# Mutating a nanobody against a Bacteroidota acylphosphatase

The starting design was a 118-residue nanobody (VHH) modelled against one helix and a neighboring strand of an acylphosphatase from Bacteroidota. All structures and binding effects described here were calculated, and none was measured.

Target sequence: MKAVKISVRGKVQGVFFRASAKHQAKSLSLVGWCRNEADGSVLINIEGKEQDVNDFIDWCSLGPELSKVEEVMVELIPVTQGFEDFEIRR

Starting nanobody: QVQLQESGGGLVQPGGSLRLSCAASGSFTGIHFGGWYRQVPGKERELVATIASNGKTYFADSARGRFTISRGNAKNTVYLQMNNLKPEDTAVYYCWSLVVGEIYTTTWGQGTQVTVSS

Backbone model:
């Protein structure tokens, strides 16, 4: 099990990033959340099997078709097992 | 303290080939995700190709079928092989990588000029 906090910067808001992230997370059986940040970034908290978390990080580095990902930062965080689904937060 | 250094750029005739290299140096444990962007002066950077941690690749439409992307055995080098080059491929090529440390961070190279001209 692995848990990460991901900050994604660039043209990443208003391009379906969060909806696409939810789709990706569900397809990889990952739980957590994502939200838009006031500084224009997307913040993602994700938890699941290590290889599936790594695959999600790879996806974030590319992003959905309309996005332009310019910066990614990933911080390892403690696994909580406190999530049952992946949700988009305000 | 990770630096990316591009090499392999230069002047080539239309139809020619170049191999760009991106070498990571400094304190790190590897490259998680590698990519190449290019930029024509006065225009935005555009994605050319990427290679994921599991080896899966992606190519922009302009590069698909002509370019390939790969890793070196030590996973600290990313290569872009460019074949059948066209004048519209003229740009500064930047490597861009998600580098693994205590925190994974993206890092850009300084760029290498590719000029396709007769």
């Amino acid at each position: 099990m692995k848990a990460v906090k991901i900050s994604v910067r660039g043209k990443v808001q208003g391009v379906f990033f969060r909806a696409s992230a939810k789709h990706q997370a569900k397809s990889l059986s990952l739980v957590g959340w994502c939200r838009n940040e006031a500084d224009g970034s997307v913040l993602i908290n994700i938890e699941g099997k290590e290889q599936d978390v790594n695959d999600f990080i790879d996806w974030c580095s590319l992003g959905p078709e309309l996005s332009k990902v310019e910066e990614v930062m990933v911080e390892l965080i403690p696994v909580t097992q406190g999530f049952e689904d992946f949700e988009i937060r305000r | 303290q990770v630096q990316l250094q591009e090499s392999g750029g230069g002047l080539v005739q239309p139809g020619g080939s170049l191999r760009l290299s991106c070498a990571a140096s400094g304190s790190f444990t590897g490259i998680h995700f590698g990519g190449w962007y290019r930029q024509v002066p006065g225009k935005e950077r555009e994605l050319v190709a990427t290679i994921a941690s599991n080896g899966k690749t992606y190519f922009a439409d302009s590069a698909r079928g002509r370019f390939t992307i790969s890793r070196g055995n030590a996973k600290n080098t990313v290569y872009l092989q460019m074949n059948n080059l066209k004048p519209e491929d003229t740009a500064v090529y930047y490597c861009w990588s998600l580098v693994v440390g205590e925190i994974y961070t993206t890092t850009w190279g300084q760029g290498t000029q590719v000029t396709v001209s007769s």

Residues are numbered sequentially along each chain, without an antibody numbering scheme. Target residues are labelled as such, and all others belong to the nanobody.

CDR1 and CDR2 covered the helix. H32 lay against target N54 and I57 and hydrogen-bonded to target D58 and the target N54 backbone. F33 touched target D58 and S61, A52 and S53 met target D58, and Y58 rested on target L62.

CDR3 ran along the strand, with Y104 and T106 pairing backbone to backbone with target V74 and V72, respectively. W96 spanned target S61 and V69, L98 touched target V72, and I103 and T105 flanked target M73. In the framework, Y37 hydrogen-bonded to the target V69 backbone, and E44 formed a salt bridge with target K68.

Each step mutated the incumbent, meaning the best design up to that point, and was compared with it.

## 1. Y58→R + T106→K

With Y58→R + T106→K, predicted affinity fell steeply, and the starting design remained the incumbent. Y58 had covered target L62, while T106 had lain against target E71 and V72. The variant could not be placed reliably. Positive charges might seem suited to this acidic region, but both landed beside hydrophobic side chains, and either could have been responsible.

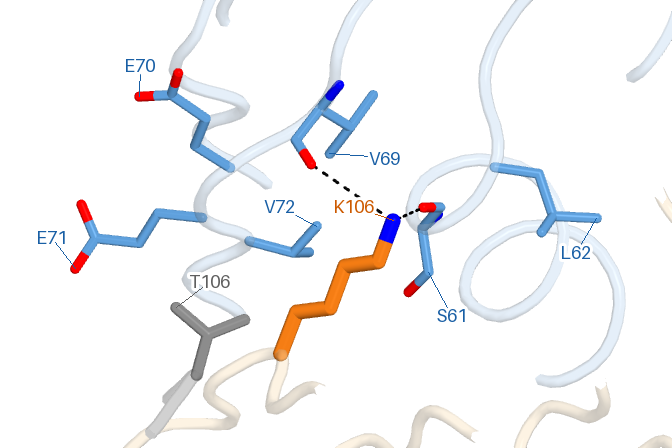
T106→K near target V69, E71 and V72, with the old side chain in gray, the new one in orange and target residues in blue. In every panel, a dashed line is a polar contact in that particular model; the text follows the consensus of the predictions, so the two can differ.

## 2. T106→M

T106→M was favored by the calculation and gave a new incumbent. Methionine gave up threonine's side-chain hydrogen bond to the target V72 backbone, but kept the strand pairing and reached further, to target S61 and V69. L47 and W96 also gained contact with target L62, and R45 replaced Y37 as the partner of the target V69 backbone. The flexible, nonpolar side chain probably helped by filling space between helix and strand.

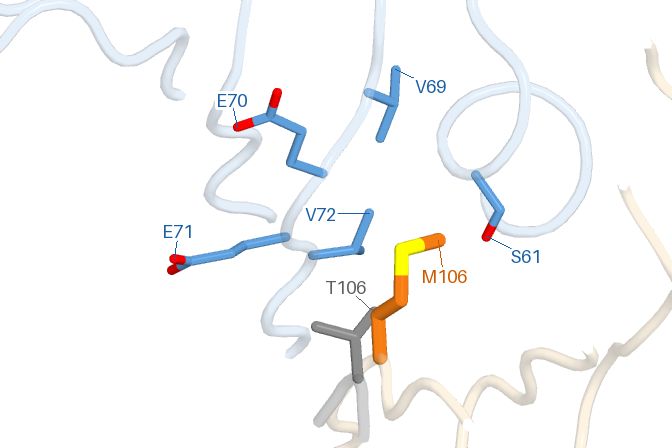
T106→M beside target S61, V69, E71 and V72.

## 3. H32→F + Y104→W

H32→F + Y104→W made the nanobody more likely to bind, by the model, and both mutations were carried forward. F32 lost histidine's hydrogen bond to target D58 but lay against target I57 as well as target N54, while S53 bonded to target D58. W104 gave up tyrosine's bond to target K2 and stayed on target V74 and L76. Both exchanges traded a polar interaction for hydrophobic ring surface, although their separate contributions were not resolved.

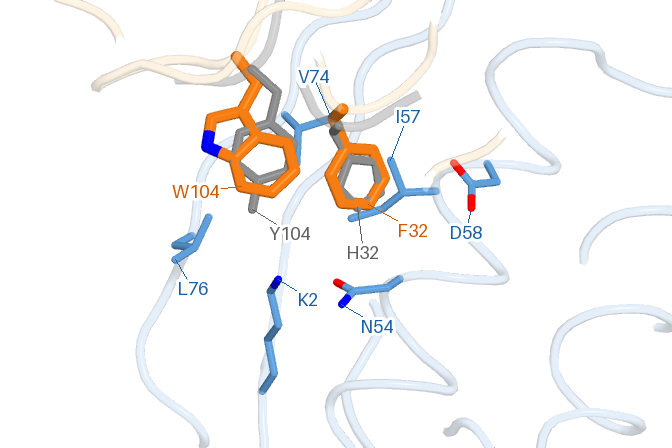
H32→F and Y104→W with target K2, N54, I57, D58, V74 and L76.

## 4. F32→I

The calculation strongly disfavored F32→I, and F32 was retained. The phenyl ring had rested on target N54 and I57, whereas the isoleucine variant had no dependable binding mode. Hydrophobicity alone was apparently insufficient here. A flat ring, which histidine also offered, may fit the helix surface better than a branched chain.

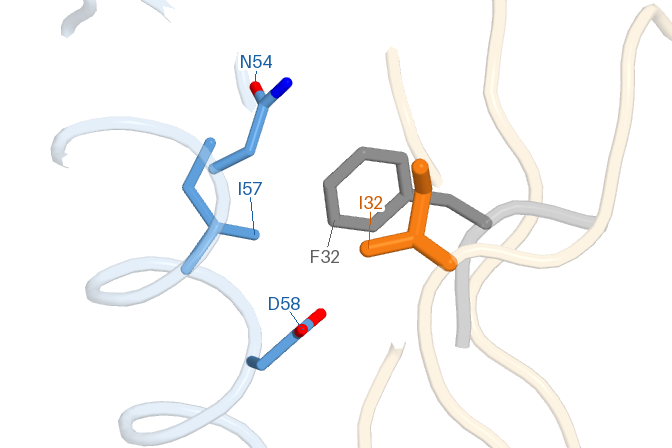
F32→I beside target N54, I57 and D58.

## 5. F33→W + M106→S

Predicted affinity rose with F33→W + M106→S, and this variant became the incumbent. F33 had touched target D58, S61 and L62. The larger W33 instead bridged target I57, S61 and V72 and hydrogen-bonded to the target I57 backbone. S106 restored a hydroxyl bond to the target V72 backbone, and W96 gained contact with target S61, E70 and E71. Shrinking one side chain may have made room for the neighboring rings, but neither mutation was tested alone.

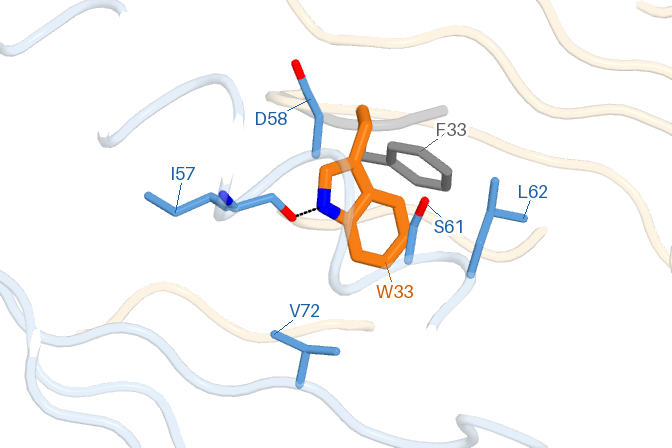
F33→W among target I57, D58, S61, L62 and V72.

## 6. T50→D + L98→I

T50→D + L98→I left the design much less likely to bind, by the model, and was dropped. T50 had only grazed target L62, and L98 had made slight contact with target I57, V72 and V74. No convincing complex emerged, which such light contacts do not explain. A partly buried charge at position 50 or new branching at position 98 may have been costly.

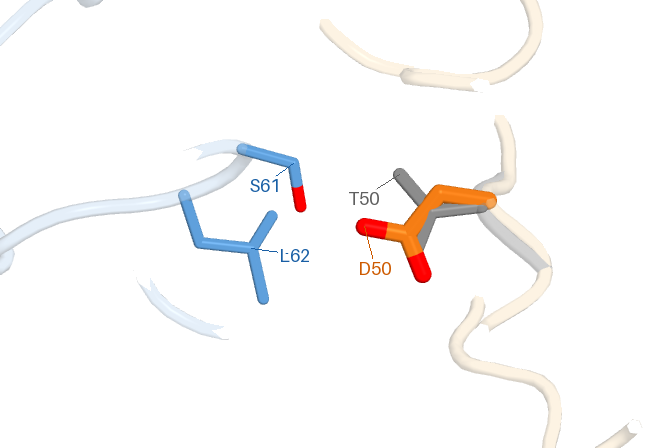
T50→D near target S61 and L62, with the variant superimposed on the earlier design's pose.

## 7. Y58→W

Y58→W lowered predicted affinity sharply, so tyrosine stayed. Y58 had rested on target L62, but W58 made no consistent contact with the target. W33 shifted toward target L62, losing its hold on target I57 and V72. The bulkier indole probably did not fit the tyrosine's place, with effects that spread to CDR1.

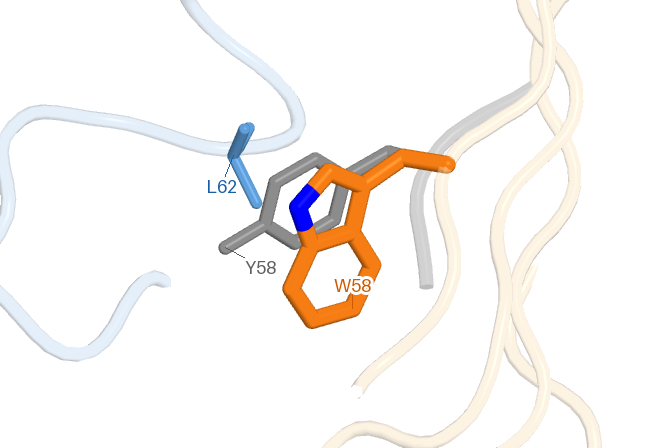
Y58→W next to target L62.

## 8. F32→H + W33→F

The double reversion F32→H + W33→F left predicted affinity essentially unchanged, and the incumbent stood. H32 lost contact with target I57 but hydrogen-bonded to target D58 and the target N54 backbone. F33 returned to target D58, S61 and L62, without the indole's hydrogen bond. The helix thus seemed to accept different pairs of rings, with polar and nonpolar contacts roughly compensating for each other.

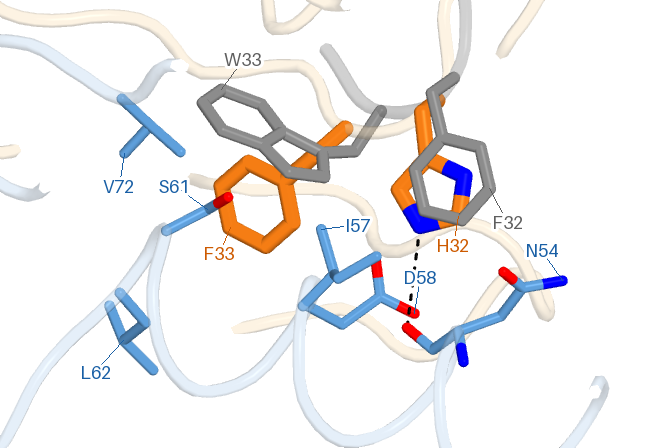
F32→H and W33→F with target N54, I57, D58, S61, L62 and V72.

## 9. W33→L + W104→M

W33→L + W104→M was heavily disfavored by the calculation and was not kept. W33 had linked the helix to target V72, and W104 had covered target V74 and L76. With both rings gone, the model found no reliable placement. Smaller aliphatic chains presumably covered these surfaces poorly, though one mutation may have done most of the damage.

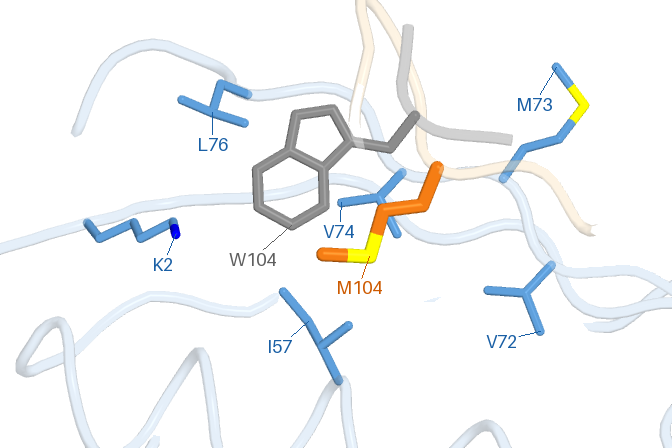
W104→M near target I57, V74 and L76, with the variant overlaid on the earlier design's pose.

## 10. F32→Q + I103→V

F32→Q + I103→V produced a large fall in predicted affinity and was discarded. Q32 hydrogen-bonded to target D58 and the target N54 backbone, as histidine had, but lacked the ring's packing against the helix. V103 touched target M73, where I103 had touched target E75, and W33 lost target I57 and V72. The result suggested that hydrogen bonds could not replace a ring at position 32, although V103 may have contributed.

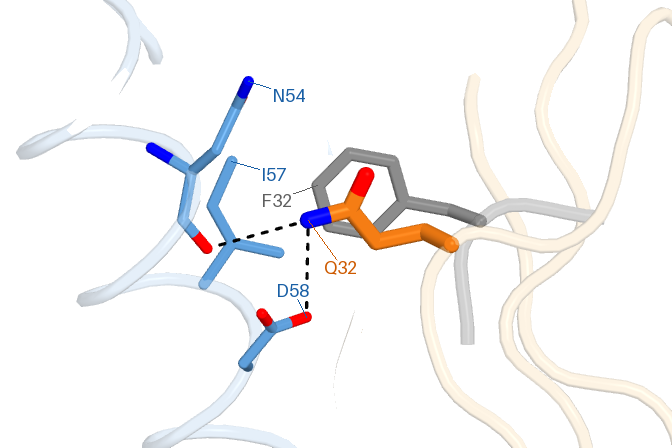
F32→Q beside target N54, I57 and D58.

## 11. S53→R + S106→Y

By the model, S53→R + S106→Y was far less likely to bind, and both serines were kept. S53 had bonded to target D58 through its backbone and side chain, and S106 had bonded to the target V72 backbone. The variant had no well-defined pose. Arginine can pair with aspartate, but both replacements were probably too long to reproduce these close interactions.

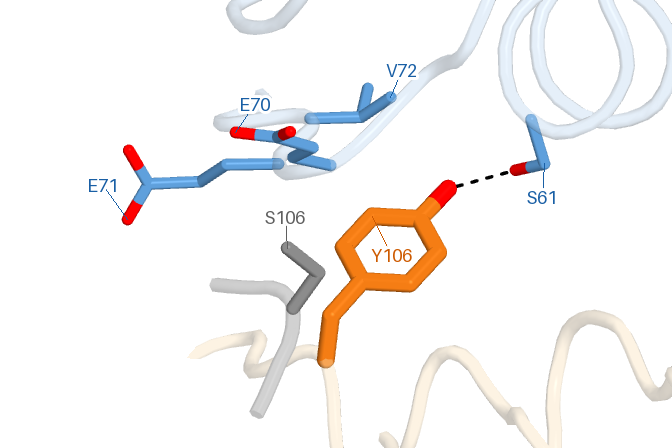
S106→Y near target S61, E70, E71 and V72.

## 12. N54→Q + S106→K

Predicted affinity dropped markedly with N54→Q + S106→K, leaving the incumbent in place. The nanobody's N54 had only brushed target D55 and D58, while Q54 touched target Q51 and hydrogen-bonded to target D55. K106 kept the strand pairing but bonded to the backbone of target S61 in place of serine's side-chain bond to target V72. W33 again lost target I57 and V72, so the new polar contacts may have come at the expense of central packing.

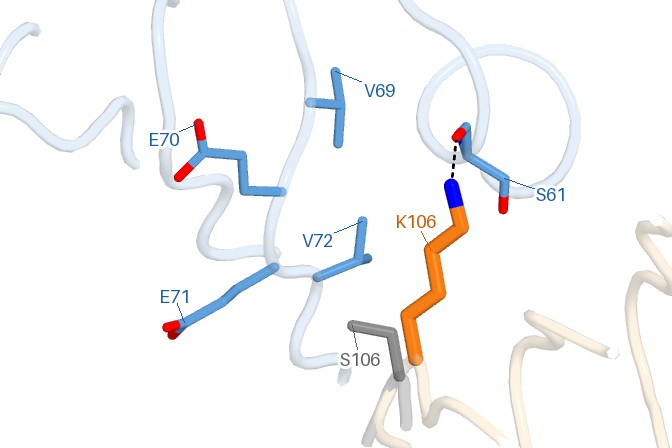
S106→K among target S61, V69, E70, E71 and V72.

## 13. N54→P + Y58→F

N54→P + Y58→F was strongly disfavored by the calculation, and neither mutation was adopted. The nanobody's N54 had been peripheral, and phenylalanine preserved the ring that had met target L62, yet no credible complex was obtained. The earlier contacts offered little explanation. Proline may have distorted CDR2 beside S53, or the tyrosine hydroxyl may have had a structural role.

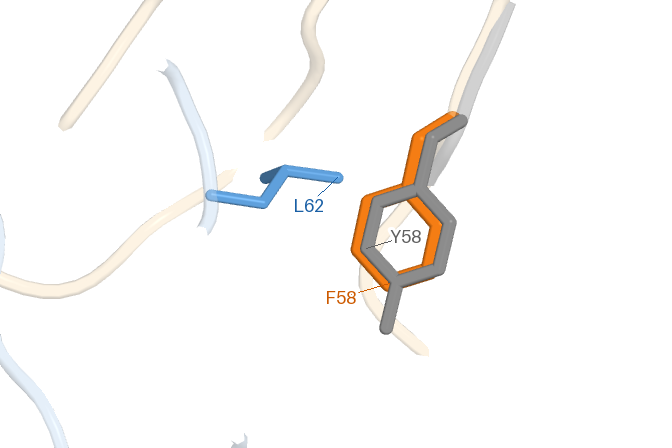
Y58→F beside target L62, with the variant superimposed on the earlier design's pose.

## 14. W96→Y + W104→I

After W96→Y + W104→I, binding was much less likely, by the model, and both tryptophans stayed. W96 had spread across target S61 and target residues V69 through V72, while W104 had covered target V74 and L76. The variant could not be positioned with confidence. Reducing both side chains probably weakened the packing at both ends of the strand contact.

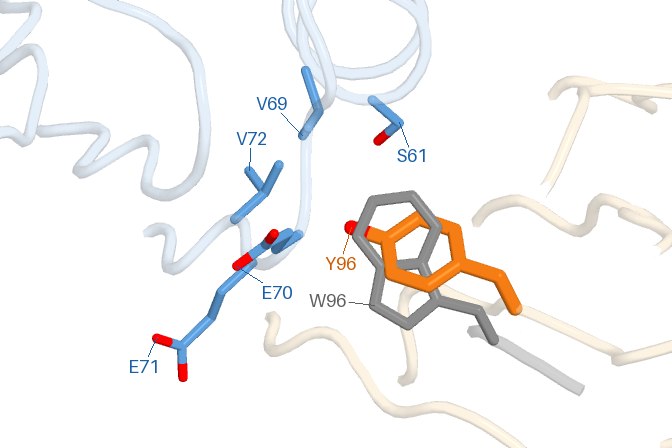
W96→Y with target S61, V69, E70, E71 and V72.

## 15. W104→D

W104→D caused a steep fall in predicted affinity and was rejected. Tryptophan had shielded target V74 and L76 while its backbone paired with the strand. With aspartate, no reliable pose remained. A short, charged side chain probably could not cover this hydrophobic patch, and the nearby target K2 evidently offered too little compensation.

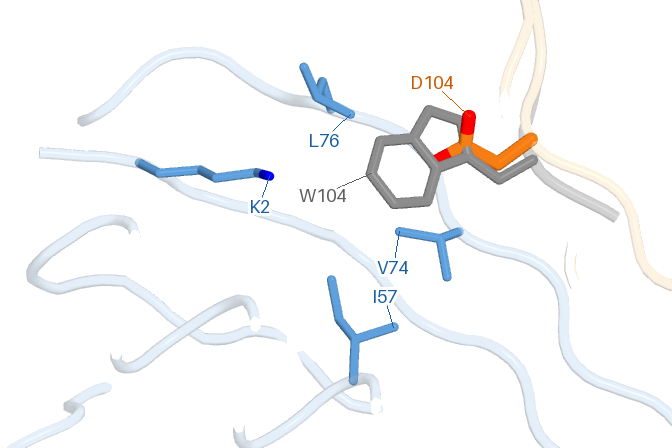
W104→D near target K2, I57, V74 and L76, with the variant overlaid on the earlier design's pose.

## 16. A52→Y + S106→W

The calculation disfavored A52→Y + S106→W by a wide margin, and the incumbent was unchanged. Y52 kept alanine's contact with target D58 and added a hydrogen bond to target S61. W106 spread over target V69 through V72, but W96 lost target V69 and E70, and W33 lost its bond to target I57. The added rings appeared to compete with those already at the interface.

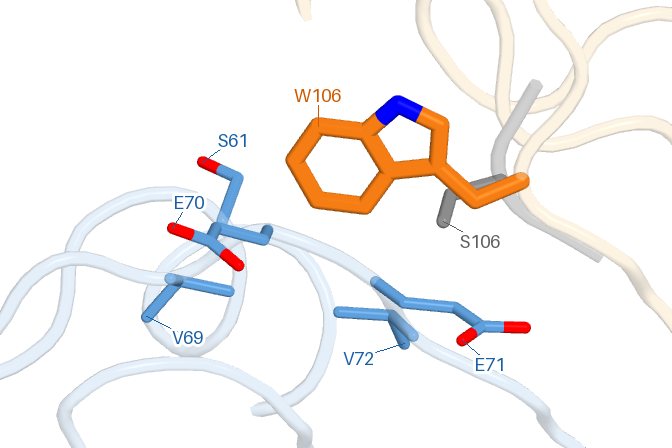
S106→W beside target S61, V69, E70, E71 and V72.

## 17. F32→T + L98→M

With F32→T + L98→M, the design was far less likely to bind, by the model, and was set aside. F32 had lain against target N54 and I57, and L98 had lightly touched target I57, V72 and V74. No stable placement was predicted. Loss of the ring was a plausible cause, given step 4, but the effect of M98 remained unknown.

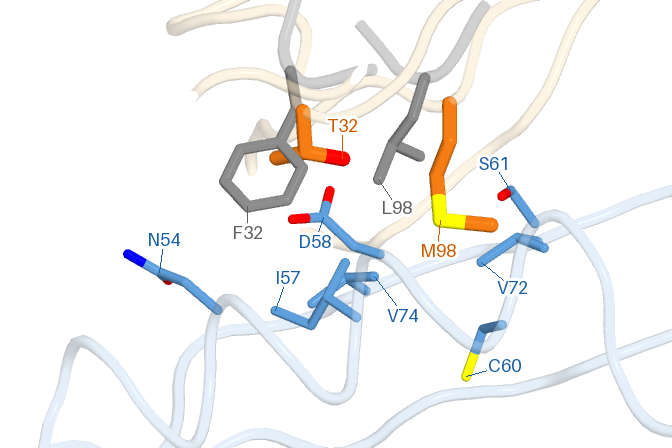
F32→T and L98→M near target N54, I57, D58, V72 and V74, with the variant superimposed on the earlier design's pose.

## 18. S106→I

Predicted affinity fell sharply with S106→I, so serine remained. The mutation removed the hydroxyl bond to the target V72 backbone, and the complex became poorly defined. Methionine also lacked that hydroxyl, and threonine was also branched, yet both had been accommodated in earlier designs. Isoleucine may have combined too much bulk near the backbone with no compensating bond, particularly alongside W33.

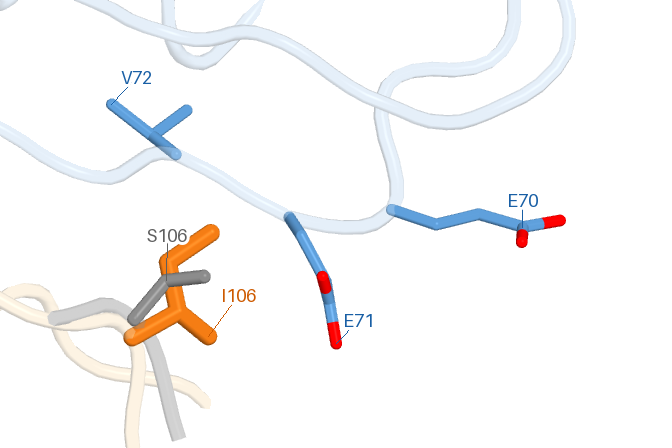
S106→I next to target E70, E71 and V72.

## 19. W33→F + G34→A

W33→F + G34→A was favored by the calculation and replaced the incumbent. F33 gave up tryptophan's contacts with target I57 and V72 and settled on target D58, S61 and L62. F32 gained target D58, W104 gained target I57, and W96 lost some strand contact. Position 34 made no persistent target contact before or after, so any benefit from alanine was probably indirect, perhaps through stiffening CDR1. No variant isolated that effect.

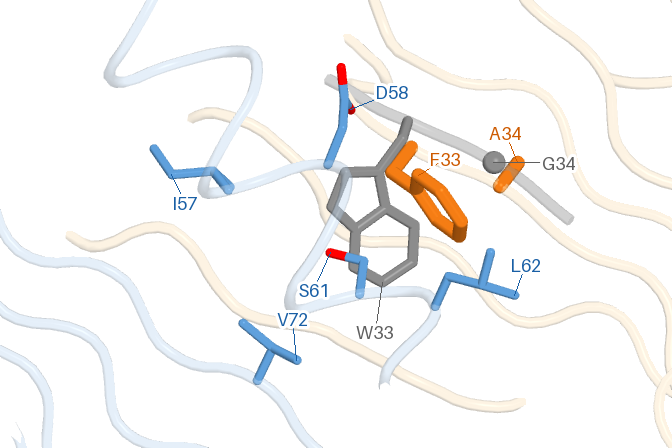
W33→F and G34→A with target I57, D58, S61, L62 and V72.

## The final design

The step 19 variant was the best overall. It differed from the start by H32→F + G34→A + Y104→W + T106→S, had a confidently modelled interface and was far more likely to bind, by the model.

Final nanobody: QVQLQESGGGLVQPGGSLRLSCAASGSFTGIFFAGWYRQVPGKERELVATIASNGKTYFADSARGRFTISRGNAKNTVYLQMNNLKPEDTAVYYCWSLVVGEIWTSTWGQGTQVTVSS

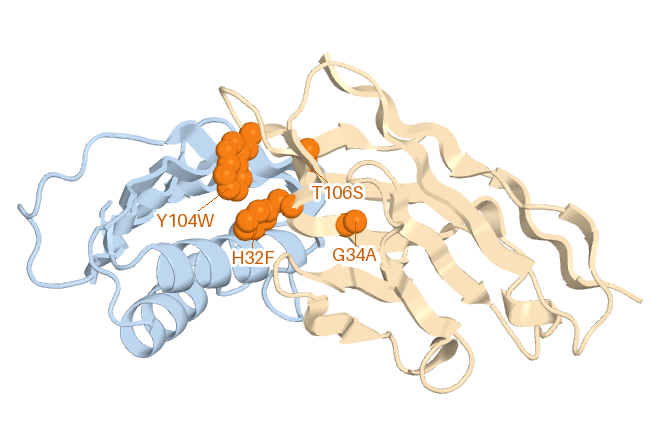
The final complex, with the target in pale blue, the nanobody in pale orange and side chains that differ from the start as orange spheres.

## What the predictions favored at this site

On the helix, the predictions favored rings at nanobody positions 32 and 33: phenylalanine or histidine over target N54, and phenylalanine or tryptophan over target S61. The best design paired two phenylalanines with A34. It also kept the small A52 and S53 against target D58, Y58 on target L62, and the salt bridge from E44 to target K68, which was never varied.

On the strand, they favored backbone pairing from positions 104 and 106 to target V74 and V72. Position 104 called for a large aromatic over target V74 and L76, and W96 linked the strand to the helix. Position 106 accepted serine, threonine or flexible methionine, with serine in the best design.

The clearest mutations to avoid, each tested alone, were isoleucine at 32 or 106, tryptophan at 58 and aspartate at 104. Added charges, rings at 106 and non-aromatic residues at 32, 33 or 104 also appeared only in strongly disfavored variants, mostly alongside a second mutation. Overall, the predictions favored aromatic cover of the hydrophobic surface between helix and strand, with neighboring side chains small or flexible enough to leave that packing intact.